# Shaping a minibinder for a secondary thiamine-phosphate synthase enzyme

The target, a secondary thiamine-phosphate synthase enzyme: MKVFSASFTLSSEERTEVSDITKLVRDAVQQFPVSTGIALVNTLHTTCALFVNEFQSALIDDLKALAERLVPERQGYRHDDPRVSDCERGNAHSHLRAALLGRNIAVALNHGELTLGRFQSIIFAEFDGPRRREVSVQVIGE

The starting 68-residue minibinder: GKVPVRFHFEVDGDLTEEEAAQMLERFAALLAEYAEEYAGNVTEEDLAEMARHLEEFRQNLERILANQ

In silico complex, binder last:
């Protein structure tokens, strides 16, 4: 059993930006001599999310609208209150949105390939951009 | 952007010379794919950086093989 790790960076241009990173993850995984195993895709940033879904523009628009309805940018969050928090970014909504969507995924490797359905993409969501962010990929297998 | 993405790779566990050769071959092929895909936006400086990145990757694999 072997462990291989890779990382790559993404740059965002907007405060909220949703990207399909499936090809980058696949490219990273395909460098490793692993036929059967697990790929863990992870972000260490608390205002970013990783998840699997269809990457389609109308659905992404719906996701952004849902995030704003459930976790509005401004709603008196305590994390944004300087009397109780040292944070100065005004980004409580970004943390909360990321927490709801998740920060990592695990995808099986079979025959050297990520096991993804036809409509499954690995999606990276930035909620506190523009920023440069790191995504890690760890592969464990044979 | 349209500039090729830079990867950083680490290995934890035993790596055979055959596996290292396969990894080097695959990474060289990936960089060639990126150079072709972005041909309209790839400068001589970008190609030189890719060459340095490939050599750095090769040296890292040799370091890993030497340390196990």

The site combines a target strand, around Val3 to Thr9, with the neighboring helix and loop, from Lys23 to Pro33. The binder pairs its first strand with the target's and lays a helix alongside. Structures and binding changes here are computed rather than measured, reflecting how a predictive model judges each variant's interface. All edits are to the binder, and each design is built on the template, the best design so far.

## 1. Phe9→Leu/Asp12→His

Problem: Binder Phe9 rests against target Ala6, Gln31 and Phe32, while binder Asp12 pairs with the backbone of target Val3. What do leucine and histidine do here?

Solution: Predicted binding is improved, and this design becomes the template. Leucine keeps the same partners. Histidine retains the backbone bond, adds packing against target Val3 and Phe4, and hydrogen-bonds to target Ser5. These additions may help, though neither edit is tested alone.

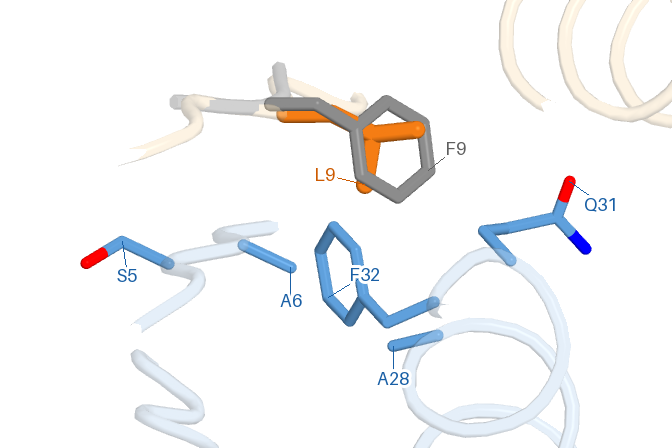
Phe9→Leu, with the old side chain gray, the new one orange, and target residues including Ala6, Gln31 and Phe32 blue. In every panel, a dashed line is a polar contact in that particular model; a bond that most other predictions lack is treated as absent in the text.

## 2. Leu30→Tyr

Problem: Leu30, on the binder's first helix, lies against target Asp27 and Gln31. How does tyrosine compare?

Solution: It reduces predicted binding. Tyrosine keeps both contacts and hydrogen-bonds to target Asp27, but bonds to the target backbone at Thr9 and Ser11 disappear. The larger ring may shift the binder.

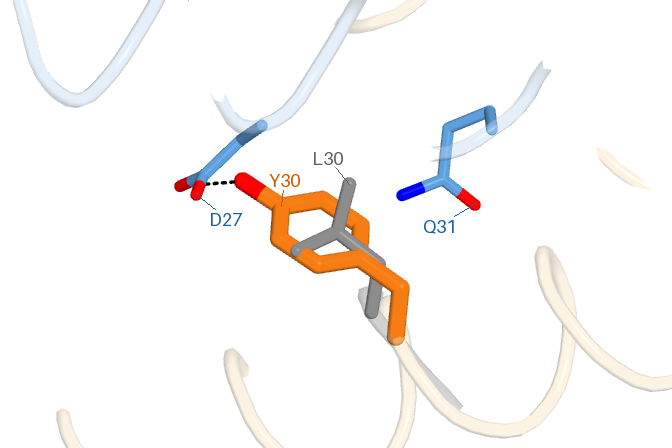
Leu30→Tyr beside target Asp27 and Gln31.

## 3. Val11→Leu/His12→Ile

Problem: Binder Val11 touches target Phe4, and binder His12 engages target Val3, Phe4 and Ser5. What follows when both change?

Solution: Predicted binding is reduced. Leucine still meets target Phe4, whereas isoleucine holds only target Val3. Position 12 may be responsible, but this pair cannot establish that.

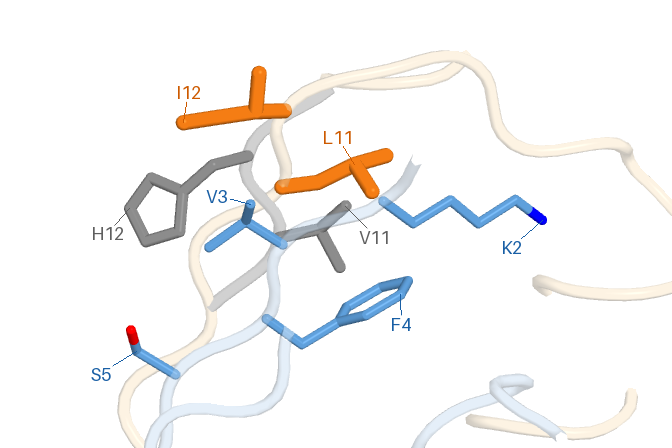
Val11→Leu/His12→Ile with target Lys2 through Ser5.

## 4. Glu10→Asp/Leu30→His

Problem: Binder Glu10 pairs backbones with target Ser5, and binder Leu30 contacts target Asp27 and Gln31. How do a shorter acid and a polar ring fare?

Solution: Predicted binding is sharply reduced. The binder cannot be placed reliably, so no contacts explain the result. Aspartate's low strand propensity or the loss of hydrophobic leucine could contribute.

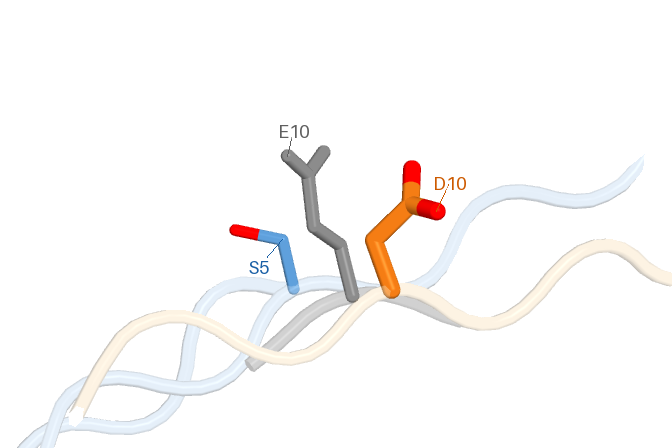
Glu10→Asp next to target Ser5.

## 5. His12→Val

Problem: His12, in the loop after the binder's strand, reaches target Val3, Phe4 and Ser5. What does valine alone do?

Solution: The edit reduces predicted binding. Valine keeps only target Val3, and distant binder Lys2 loses its contacts. As with isoleucine, branching close to the backbone may suit this position poorly.

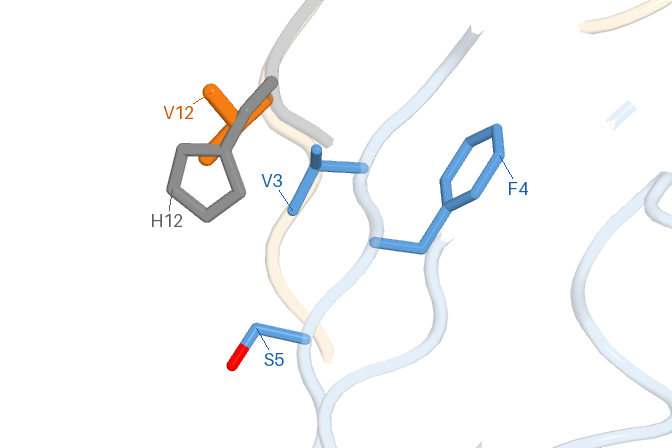
His12→Val with target Val3, Phe4 and Ser5.

## 6. Arg6→Ile

Problem: Arg6, on the binder's strand, pairs with and leans against target Thr9, close to target Arg132. What happens with isoleucine?

Solution: Predicted binding is greatly improved, and the edit joins the template. Isoleucine preserves the pairing, and its backbone makes a further hydrogen bond to target Thr9. Removing repulsion between positive charges probably helps, as may isoleucine's preference for strands.

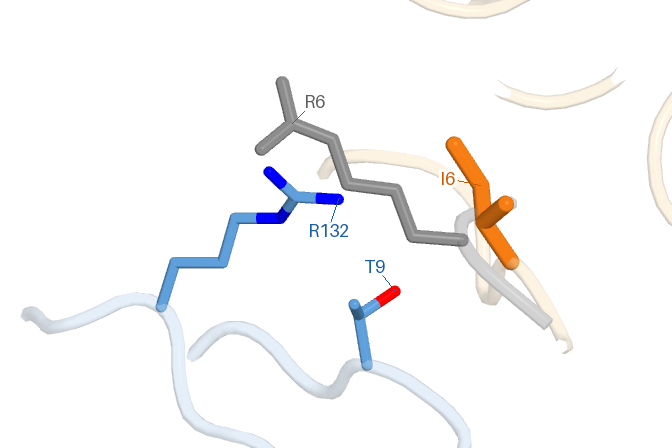
Arg6→Ile near target Thr9 and Arg132.

## 7. Val3→Lys/Gly13→Ser

Problem: The backbone of binder Val3 hydrogen-bonds to target Ser11, while binder Gly13 has no consistent partner. What comes of editing these loops?

Solution: The pair improves predicted binding, and both edits are carried forward. Lysine rests against target Ser11. Serine touches target Lys2 and hydrogen-bonds to the backbone of target Val3, perhaps securing the end of the paired strands, although either edit could account for the gain.

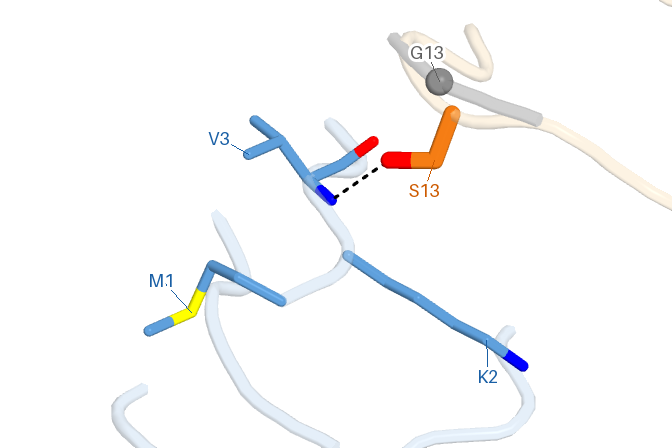
Gly13→Ser with target Met1, Lys2 and Val3.

## 8. Val5→Leu/Phe7→Val

Problem: Binder Val5 and Phe7 both cover target Phe8 and Leu24, with the ring also reaching target Ala28. What if the first grows and the second shrinks?

Solution: Predicted binding is strongly reduced. Both new residues bond to the target strand through their backbones but leave the hydrophobic patch, and binder Ile6 loses its bonds to target Thr9. Valine is probably too small to replace the ring, though its effect is not isolated.

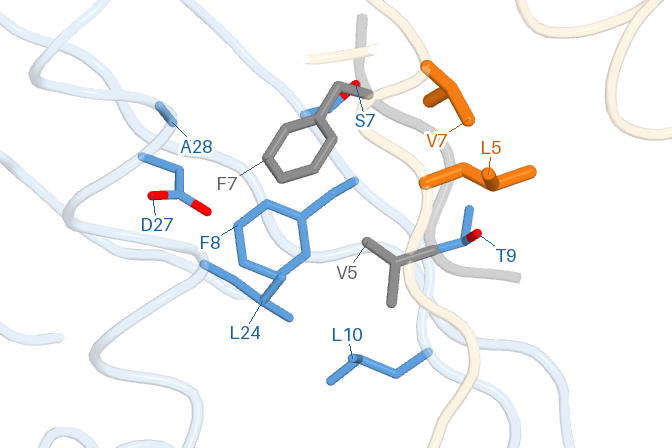
Val5→Leu/Phe7→Val among target residues including Phe8, Thr9, Leu24 and Ala28.

## 9. Asp14→Pro/Met23→Leu

Problem: In the binder, loop residue Asp14 makes no lasting contact, while helical Met23 meets target Phe4, Phe32 and Pro33. How do proline and leucine perform?

Solution: Predicted binding is essentially unchanged, so the template stays. Proline finds no stable partner, and leucine only grazes target Gln31, Phe32 and Pro33. Close packing at position 23 may be dispensable.

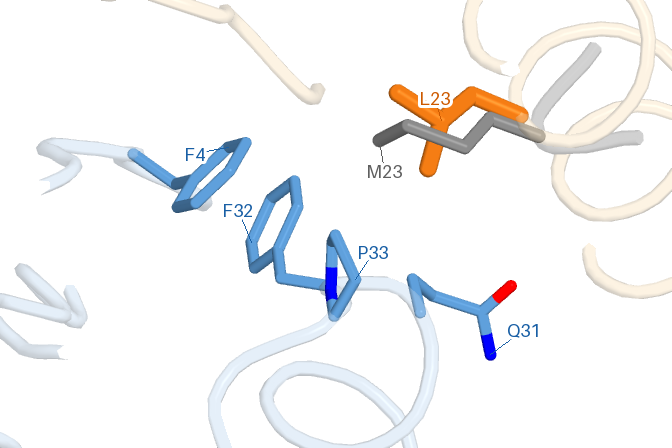
Met23→Leu with target Phe4, Gln31, Phe32 and Pro33.

## 10. Phe7→Gln

Problem: Binder Phe7 sits against target Phe8, Leu24 and Ala28. What is the effect of glutamine?

Solution: Predicted binding is greatly reduced, and no dependable arrangement of the complex emerges. A polar amide is presumably a poor substitute for an aromatic ring on this nonpolar surface.

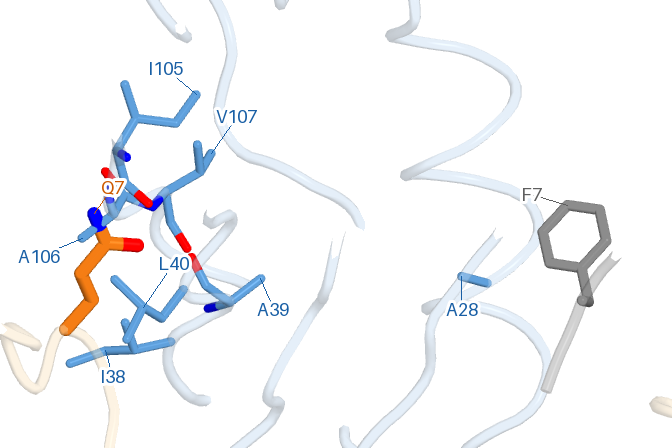
Phe7→Gln overlaid on the template's pose, with target residues including Ala28, Ile38 and Val107.

## 11. His12→Phe

Problem: Binder His12 touches target Val3 and Phe4 and hydrogen-bonds to target Ser5. What does a nonpolar ring do?

Solution: It leaves predicted binding about unchanged, and the template keeps histidine. Phenylalanine contacts the same residues and maintains the backbone pairing, suggesting that the side-chain hydrogen bond is optional.

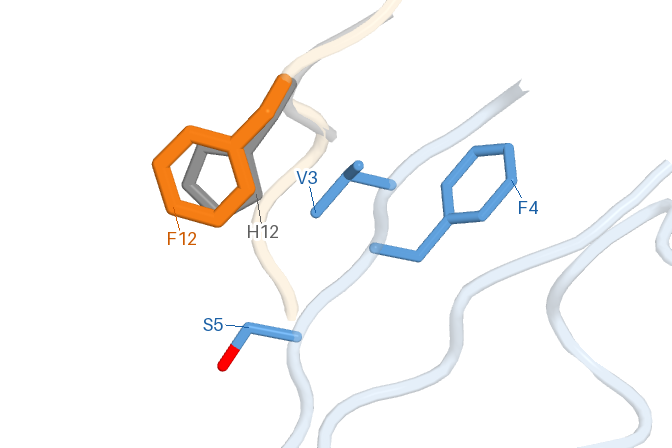
His12→Phe beside target Val3, Phe4 and Ser5.

## 12. Lys3→Pro/His12→Lys

Problem: Binder Lys3 contacts target Ser11, and binder His12 spans target Val3 to Ser5. How do proline and lysine compare?

Solution: Predicted binding is practically unchanged, and neither edit is kept. Proline still meets target Ser11, while lysine holds only target Val3. Valine gave up the same contacts, so its branching may have been the trouble. However, the template now differs, and a salt bridge from binder Glu19 to target Lys2 may compensate here.

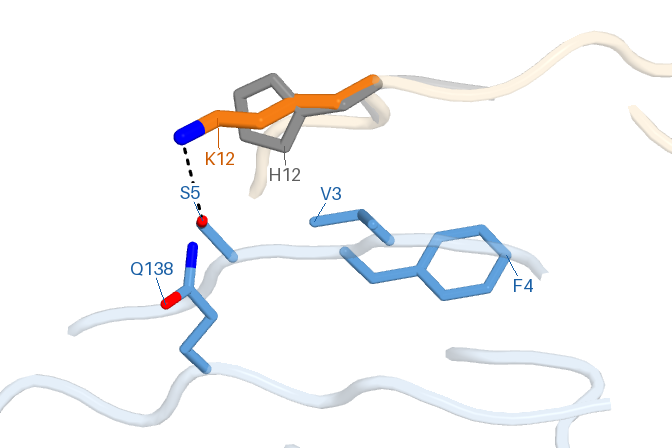
His12→Lys with target Val3, Phe4, Ser5 and Gln138.

## 13. Leu9→Ser/Leu30→His

Problem: Binder Leu9 nestles against target Ala6, Gln31 and Phe32, and binder Leu30 against target Asp27 and Gln31. What if both become polar?

Solution: The result is sharply reduced predicted binding. Both replacements hydrogen-bond to target Gln31, but serine no longer reaches target Ala6. The new bonds apparently cannot repay the loss of the leucines' hydrophobic bulk.

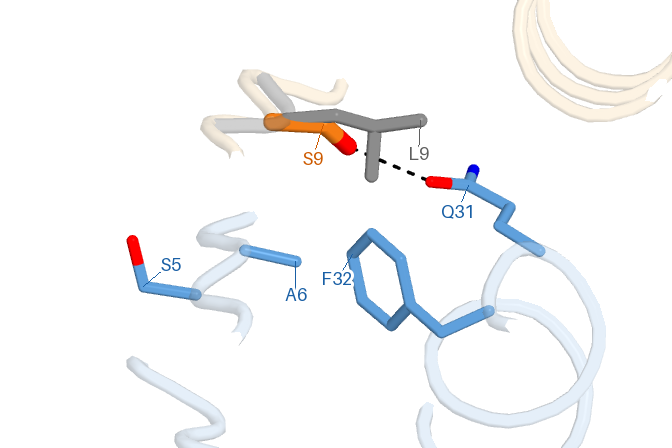
Leu9→Ser with target Ser5, Ala6, Gln31 and Phe32.

## 14. Val5→His/Met23→Ile

Problem: Binder Val5 touches target Phe8 and Leu24, while binder Met23 touches target Phe4, Phe32 and Pro33. What do histidine and isoleucine bring?

Solution: Predicted binding is roughly unchanged, and the template stands. Histidine keeps target Leu24 and hydrogen-bonds to the backbone of target Thr9, while isoleucine retains only target Phe32. Both positions seem to allow some variation, unless the effects cancel.

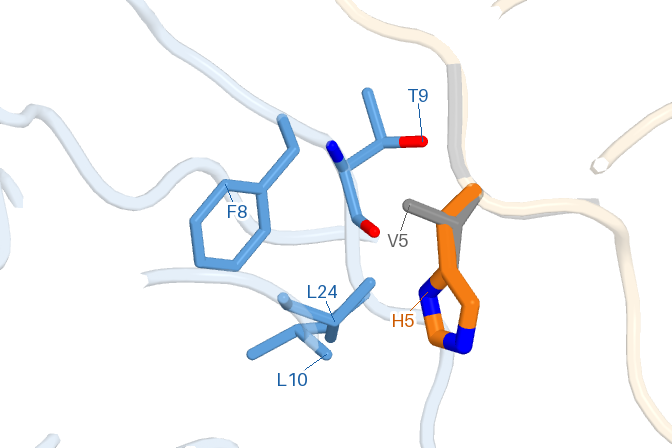
Val5→His near target Phe8, Thr9, Leu10 and Leu24.

## 15. Val5→Met/Leu9→Val

Problem: Binder Val5 lies on target Phe8 and Leu24, and binder Leu9 on target Ala6, Gln31 and Phe32. What comes of lengthening one and shortening the other?

Solution: Together they greatly reduce predicted binding. Methionine trades target Phe8 for target Leu10, valine loses target Gln31, and binder Ile6 no longer pairs with target Thr9. The altered sizes may displace the strand, with each edit's share unknown.

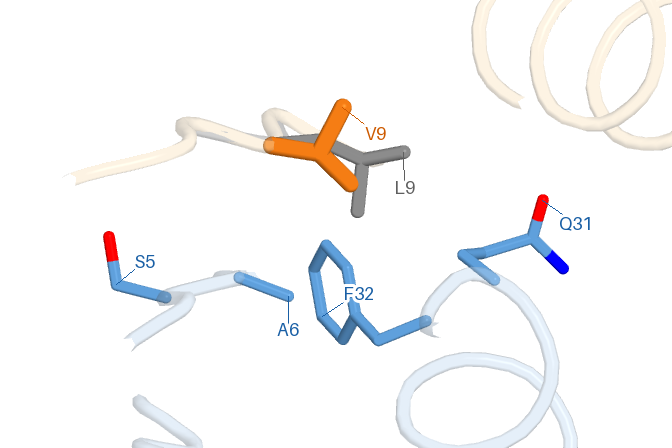
Leu9→Val beside target Ser5, Ala6, Gln31 and Phe32.

## 16. Ser13→Trp

Problem: Binder Ser13 touches target Lys2 and bonds to the backbone of target Val3. How does tryptophan fare?

Solution: Predicted binding is strongly reduced. Tryptophan spreads over target Lys2, Val3, Phe4, Phe32 and Pro33, but the hydrogen bond is gone, and binder Val11 and Met23 lose target Phe4. The bulky ring probably crowds out its neighbors.

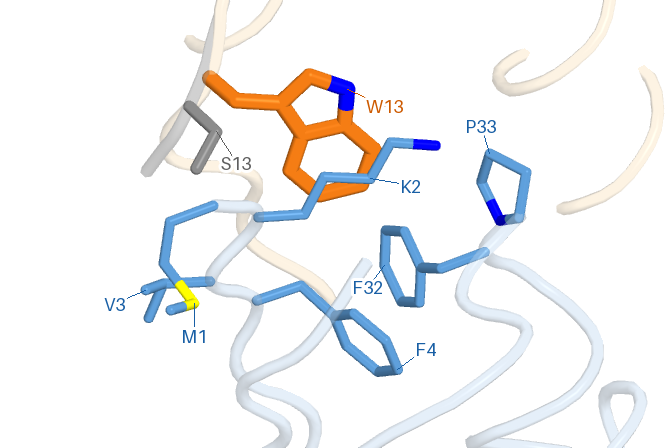
Ser13→Trp with target Met1 through Phe4, Phe32 and Pro33.

## What does this target want from a binder?

The best overall is design 7, carrying Val3→Lys/Arg6→Ile/Phe9→Leu/Asp12→His/Gly13→Ser, with predicted binding greatly improved over the start.

Its sequence: GKKPVIFHLEVHSDLTEEEAAQMLERFAALLAEYAEEYAGNVTEEDLAEMARHLEEFRQNLERILANQ

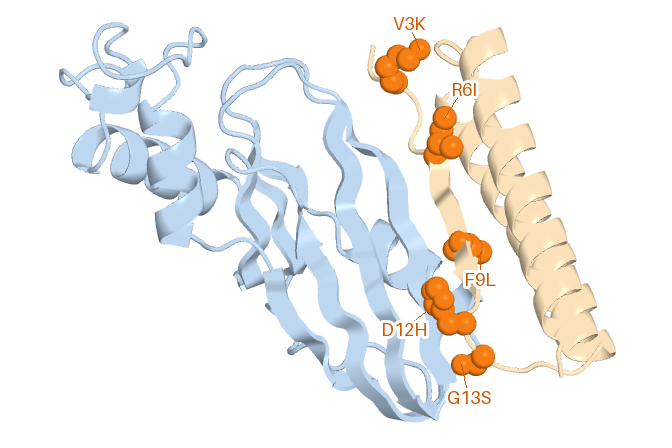
The final complex, with the target pale blue, the binder pale orange, and side chains that differ from the start as orange spheres.

The predictions favor a binder whose backbone at positions 6, 8, 10 and 12 pairs with target Thr9, Ser7, Ser5 and Val3. Between these, they favor hydrophobic side chains: phenylalanine at 7 for the target's Phe8, Leu24 and Ala28 patch and, on the weaker evidence of paired edits, leucine at 9 and valine at 11.

At binder position 6, near target Arg132, uncharged isoleucine is much preferred to arginine. Histidine or phenylalanine suits 12, a small serine suits 13, and leucine suits 30, against the target helix. Positions 3 and 23 appear more permissive.

The predictions argue against a polar residue at 7, beta-branching at 12, bulk at 13, and new hydrogen bonds that come at the cost of hydrophobic packing or strand pairing.